A histidine on a helix of a DUF5069 domain-containing protein from Verrucomicrobiota lay where several residues of a nanobody converged. The structures and outcomes described for this target were all computed, and none has been tested by experiment.

Target sequence: MPSVPGLRSAREKVGRLVYFGRMLDKVRLHARGLLPPDFVTNLGYGVPRSLDGRCCTFLGVRYEALVARVLQGGSDEEILAWAHANGTPRSDADCELFNAFMSKRGWRDDGSETLRRRIVEFGLTGKPIDTYFDLFDYDEGRAS

Starting nanobody: EVQLVESGGGLVQAGGSLRLSCVASGITVRDNLLAWYRQPPGNERDWVATIFGTTISYADSVKGRFTVSRDNAKNTLYLQMNSLEPEDTATYYCWDYYRNIWGQGTLVTVSS

Structure prediction before any mutation:
Amino acid sequence: MPSVPGLRSAREKVGRLVYFGRMLDKVRLHARGLLPPDFVTNLGYGVPRSLDGRCCTFLGVRYEALVARVLQGGSDEEILAWAHANGTPRSDADCELFNAFMSKRGWRDDGSETLRRRIVEFGLTGKPIDTYFDLFDYDEGRAS
Amino acid sequence: EVQLVESGGGLVQAGGSLRLSCVASGITVRDNLLAWYRQPPGNERDWVATIFGTTISYADSVKGRFTVSRDNAKNTLYLQMNSLEPEDTATYYCWDYYRNIWGQGTLVTVSS
Repeated sequence: MPSVPGLRSAREKVGRLVYFGRMLDKVRLHARGLLPPDFVTNLGYGVPRSLDGRCCTFLGVRYEALVARVLQGGSDEEILAWAHANGTPRSDADCELFNAFMSKRGWRDDGSETLRRRIVEFGLTGKPIDTYFDLFDYDEGRAS
Repeated sequence: EVQLVESGGGLVQAGGSLRLSCVASGITVRDNLLAWYRQPPGNERDWVATIFGTTISYADSVKGRFTVSRDNAKNTLYLQMNSLEPEDTATYYCWDYYRNIWGQGTLVTVSS
């Protein structure tokens, strides 16, 4: 699959959090008309148990409030600081649990069946894909 | 089918006021994330304001001068622009975030 310029890996951290930077990239690309349609349907709460929704729930902010903040501009770090100030304070231990959950999503959990279906649909059968983060890396050309 | 139609633009002298309207169909202004953008002549679109529920956010360049409101019964989003400056000259658009639908725009020209 072709890469999506400007969309970082879900594994990249902003501050102490995986995924958050990728979520911001999706909002920014979408506002510019550069986010592929398959990603648009997954924005925010668009699908049950979305990673965007889980990240926002962890931070204690509504996805739509986060979008409004991203559209204002500013750095990833400024936006993360805003999320902490306007949401739920999170300890280092909380962030470790969040990172572990997000990084392992799709492995032996209620997302596993969908992940297995996606692997076949994307033509990635046989690749060492155990999680959605793995799937993204293979689908988007960061792994081969 | 979702449509957004802007109106209320025109020529105004610096210091003046205008109120823009964005009439929505196919979605409700109450329940959706909507934004105002503007595109100055020869430039990219700039974010102006966002509304979702009771939360409204503004670009620094318009804070205190522009106000977003809505009329749920008329399914209409408003942008009240006061103390207009020549730098506010632009085509103004409303935008539905989730569906990525833009209106056709309404031109505001602020003369000095």

Numbering runs sequentially along each chain, following no antibody scheme. The histidine, target His30, met Trp95, Tyr97 and Asn100 of the binder's CDR3 loop. Tyr97 hydrogen-bonded to it through the backbone, also bonded to target Tyr63, and packed against both, along with Leu43 and Val67. Its neighbour Tyr98 lay against target Tyr63 and Glu64, hydrogen-bonding to the latter, while Trp95 reached target Ala31 and Leu71.

Elsewhere on the binder, Leu33 of CDR1 rested on target Glu64 and Val67, and framework Trp47 on Leu71 and Gln72. In CDR2, Thr50 touched target Ala68, Phe52 met Glu64, and Ser57 hydrogen-bonded to Gln72.

The first mutant, with tyrosine in place of Phe52 and asparagine in place of Ser57, was predicted to bind better and became the working design. Tyr52 kept the packing against target Glu64, but Asn57 gave up the hydrogen bond and only grazed Ala68 and Gln72, and binder Trp95 lost touch with target Leu71. These contacts did not explain the gain.

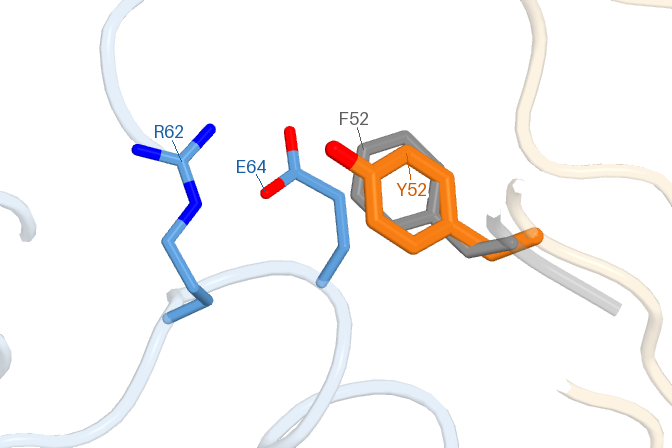
Tyrosine in place of Phe52, with the old side chain gray, the new one orange, and target Arg62 and Glu64 blue. The close-ups each come from a single predicted structure, whose polar contacts are dashed; the text goes by what most predictions agree on, which may be fewer bonds.

With phenylalanine in place of both Tyr52 and Tyr97, predicted binding was weaker. Both rings kept their packing, and the backbone bond to target His30 survived, but Phe97 made no hydrogen bond to target Tyr63. That loss was a plausible cause, although either missing hydroxyl could have contributed.

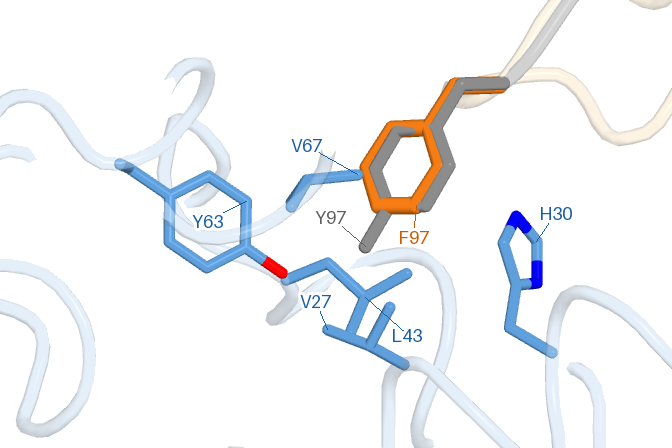
Phenylalanine in place of Tyr97, among target Val27, His30, Leu43, Tyr63 and Val67.

Tryptophan in place of Leu33, serine in place of Asn57 and phenylalanine in place of Tyr98 came out far behind in the prediction. No reliable bound arrangement emerged, so the new contacts were unknown. A bulky indole may not have fitted where leucine had lain against target Glu64 and Val67.

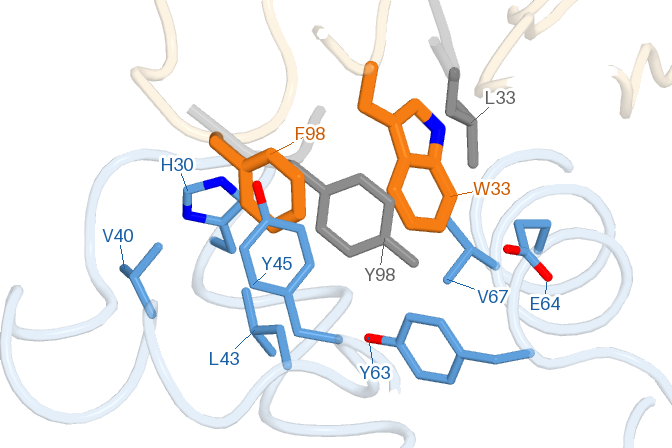
Phenylalanine in place of Tyr98 and tryptophan in place of Leu33, with target Tyr63, Glu64 and Val67.

A mutant carrying valine in place of Tyr97 and serine in place of Asn100 was predicted to bind far worse, and its position on the target was uncertain. Both original residues had touched target His30, and a short, branched valine probably could not span the distance from there to Tyr63 as the ring had.

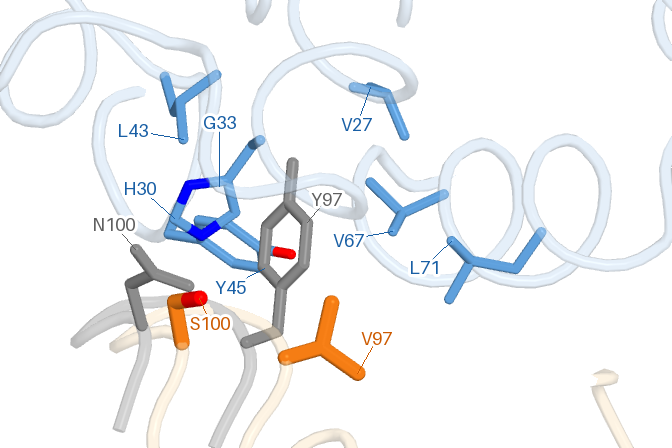
Valine in place of Tyr97 and serine in place of Asn100, with target His30, Leu43 and Val67.

Phenylalanine in place of Tyr97, paired with leucine in place of Tyr98, made predicted binding much weaker. Phe97 lost the hydrogen bond to target Tyr63 and exchanged Leu43 for Val27, while Leu98 found no lasting contact. Binder Asn57 gained packing and a hydrogen bond at target Gln72, apparently too little to offset the losses in CDR3.

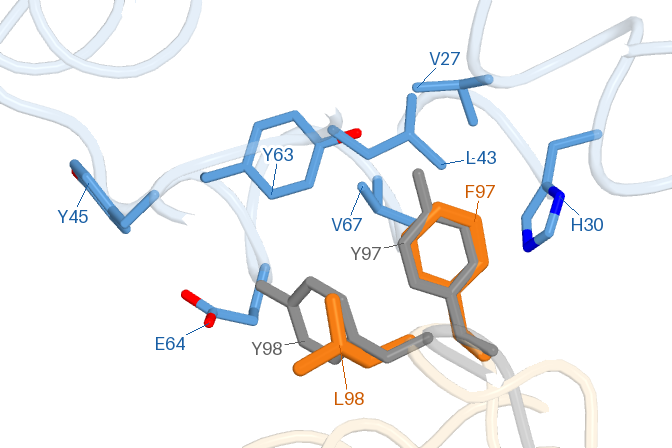
Phenylalanine in place of Tyr97 and leucine in place of Tyr98, with target Val27, His30, Tyr63 and Glu64.

Given arginine in place of Tyr52, leucine in place of Tyr97 and tryptophan in place of Tyr98, the nanobody fell far behind in the prediction and could not be placed reliably. The tyrosines covering target His30, Tyr63 and Glu64 had all changed shape at once, so no single mutation could be blamed.

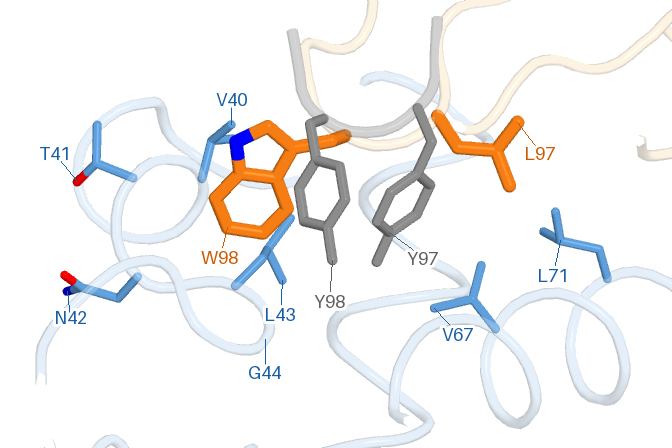
Leucine in place of Tyr97 and tryptophan in place of Tyr98, overlaid on the earlier pose, with target Leu43, Val67 and Leu71.

Aspartate in place of Gly53, isoleucine in place of Thr55 and threonine in place of Asn57 strengthened predicted binding, and all three entered the working design. Ile55 packed against target Ala65, where threonine had made no stable contact, and Thr57 settled onto Gln72. Asp53, like the glycine, had no steady partner, while binder Tyr52 in this design lay against target Arg62 and hydrogen-bonded to it. Added packing along the helix was a reasonable explanation, since alanine leaves room for a larger nonpolar partner, but the mutations were not tried separately.

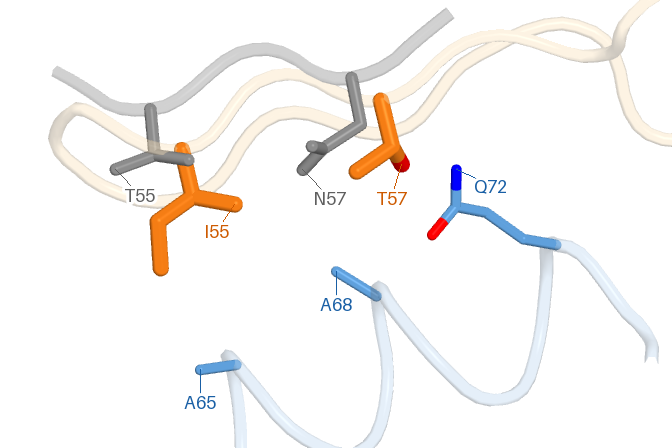
Threonine in place of Asn57 and isoleucine in place of Thr55, with target Ala65, Ala68 and Gln72.

Arginine in place of Leu33 with phenylalanine in place of Tyr98 was predicted to bind much worse, leaving no trustworthy model of the complex. Although target Glu64 offered an opposite charge, leucine had also covered Val67, and a long, charged side chain may have suited that nonpolar contact poorly.

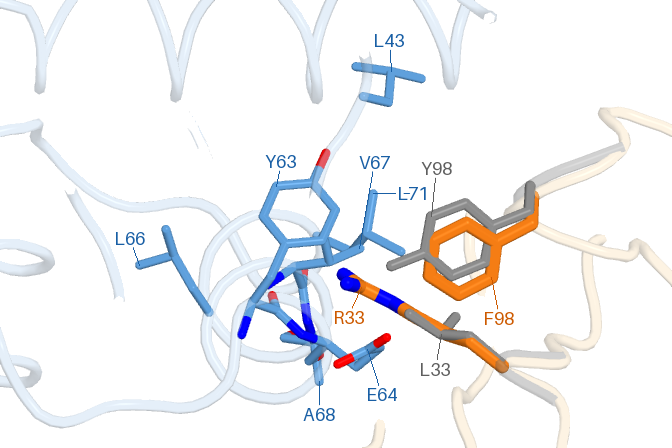
Phenylalanine in place of Tyr98 and arginine in place of Leu33, overlaid on the earlier pose, with target Tyr63, Glu64 and Val67.

The next mutant combined aspartate in place of Tyr52, phenylalanine in place of Tyr98 and serine in place of Asn100, and its predicted binding was far weaker. Its contacts could not be established. Aspartate removed a ring from target Arg62 and Glu64 and may have been repelled by the glutamate, while serine offered less surface to His30.

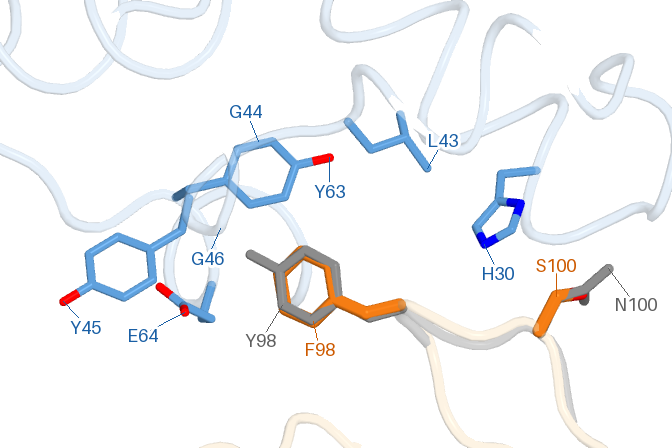
Phenylalanine in place of Tyr98 and serine in place of Asn100, with target His30, Tyr63 and Glu64.

On its own, phenylalanine in place of Tyr98 left predicted binding about the same, and the working design kept tyrosine. The ring still lay against target Tyr63 and Glu64, and only the hydrogen bond to Glu64 disappeared. The hydroxyl therefore seemed dispensable, which suggested that the earlier mutants containing Phe98 had suffered mainly from their other mutations.

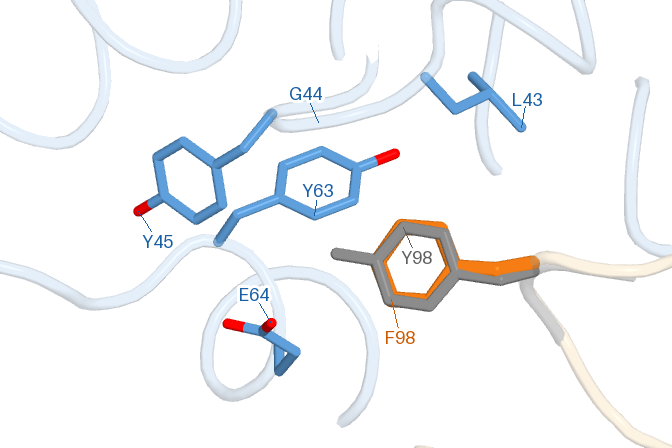
Phenylalanine in place of Tyr98, with target Leu43, Tyr63 and Glu64.

Phenylalanine in place of Tyr52, isoleucine in place of Thr57 and tryptophan in place of Tyr97 together came out far behind in the prediction. Trp97 reached additional target residues, Val27 and Ala31, Ile57 added Ala68, and binder Asp53 touched target Arg62. However, the hydrogen bonds from position 52 to Arg62 and from 97 to target Tyr63 vanished. Binder Tyr98 gained a backbone bond to target His30 but lost its Tyr63 packing and Glu64 bond, and binder Trp95 left His30. The larger ring may have won its contacts by displacing its neighbours.

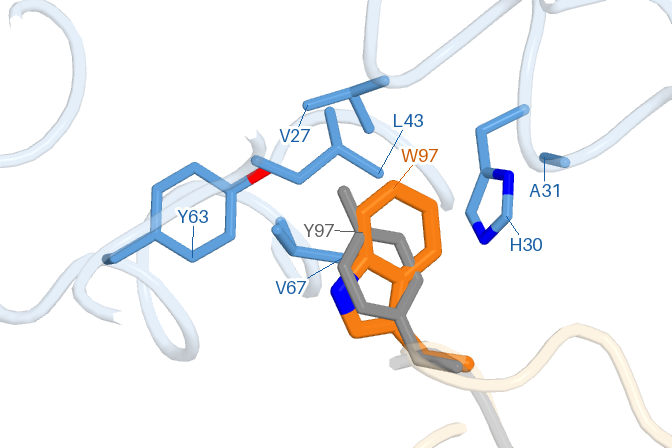
Tryptophan in place of Tyr97, among target Val27, His30, Ala31, Leu43, Tyr63 and Val67.

With methionine in place of Leu33 and serine in place of Tyr97, the nanobody was predicted to bind far worse and took up no well-defined position. Serine retained a hydroxyl but lacked the ring that had lain among target His30, Leu43, Tyr63 and Val67. Any effect of the flexible methionine could not be separated from this.

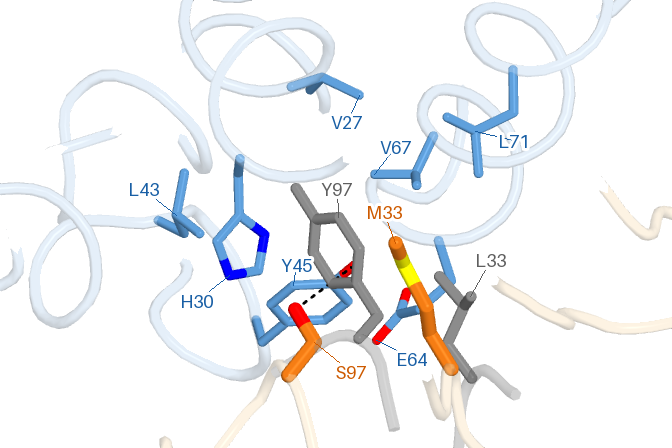
Serine in place of Tyr97 and methionine in place of Leu33, with target His30, Leu43, Glu64 and Val67.

Aspartate in place of Tyr52 and lysine in place of Asn100 greatly weakened predicted binding, and the bound geometry was unresolved. An acid near target Glu64 was again suspect, although a long, positive lysine beside target His30 could also have been unfavourable.

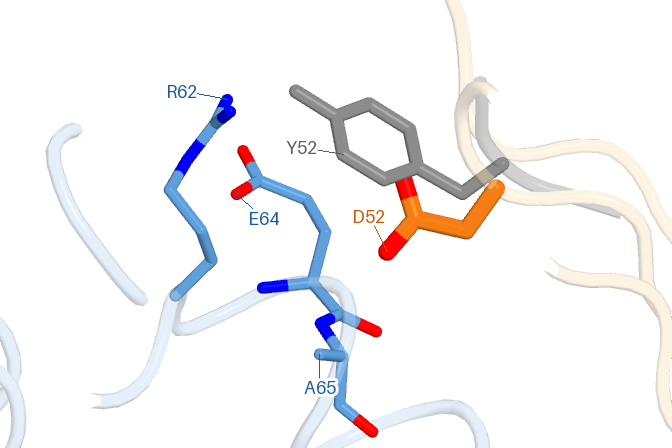
Aspartate in place of Tyr52, overlaid on the earlier pose, with target Arg62, Glu64 and Ala65.

A mutant with asparagine in place of Trp95, methionine in place of Tyr97 and threonine in place of Asn100 trailed far behind in the prediction, without a dependable placement. Every side chain that had packed against target His30 was altered, and losing two aromatic groups probably left that region poorly covered.

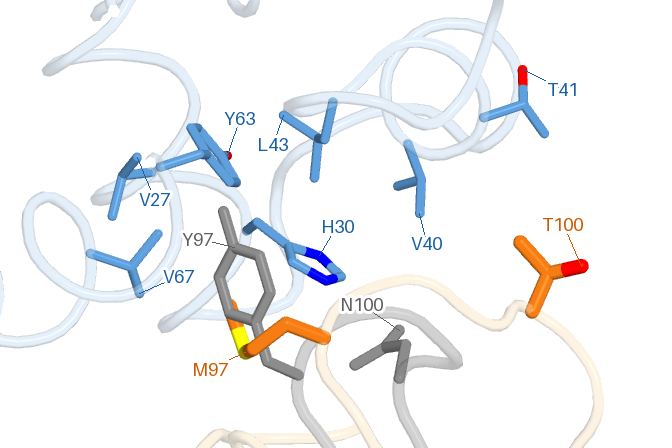
Methionine in place of Tyr97 and threonine in place of Asn100, with target His30, Leu43, Tyr63 and Val67.

Aspartate in place of Asn100, as a single mutation, was predicted to bind better and was kept. Asp100 packed against target His30 just as asparagine had, so that contact alone did not explain the gain. A carboxylate of nearly the same shape may have made a better electrostatic partner for the imidazole, particularly if the histidine was protonated.

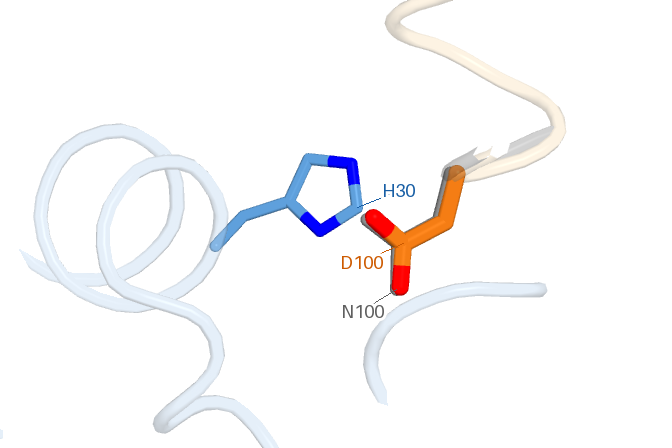
Aspartate in place of Asn100, beside target His30.

This design was the best overall and was predicted to bind far better than the start. It carried Tyr52, Asp53, Ile55, Thr57 and Asp100. In its confidently modelled interface, Asp53 formed a salt bridge with target Arg62, against which Tyr52 packed without the earlier hydrogen bond.

Final nanobody: EVQLVESGGGLVQAGGSLRLSCVASGITVRDNLLAWYRQPPGNERDWVATIYDTIITYADSVKGRFTVSRDNAKNTLYLQMNSLEPEDTATYYCWDYYRDIWGQGTLVTVSS

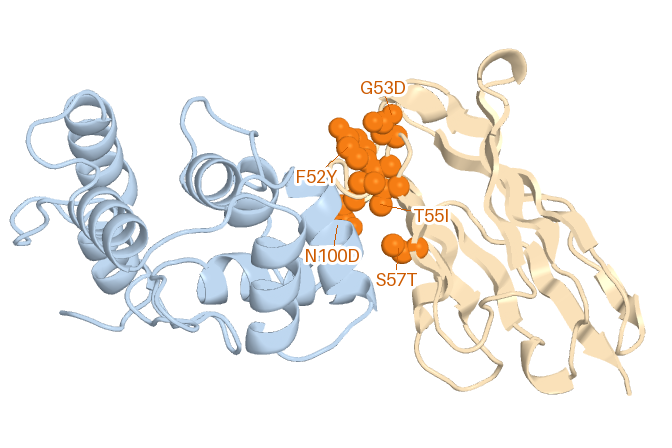
The final complex, with the target pale blue, the binder pale orange, and side chains that differ from the start as orange spheres.

For this target, the predictions favoured an aromatic core in CDR3. Binder Tyr97 linked target His30 to Tyr63, and every mutant replacing it fell behind, though always alongside other mutations. Position 98 accepted tyrosine or phenylalanine against target Tyr63 and Glu64, and aspartate was preferred to asparagine at 100. Around this core, the favoured binder kept Trp95 on target His30 and Ala31, a compact, nonpolar Leu33 on Val67, and the never-varied Trp47 and Thr50. Its CDR2 offered tyrosine and aspartate to target Arg62, with branched side chains at 55 and 57 for Ala65 and Gln72. The predictions disfavoured combinations that shrank or enlarged residue 97, removed the ring at 95 or 98, put bulk or charge at 33, or replaced the ring at 52 with a charged side chain.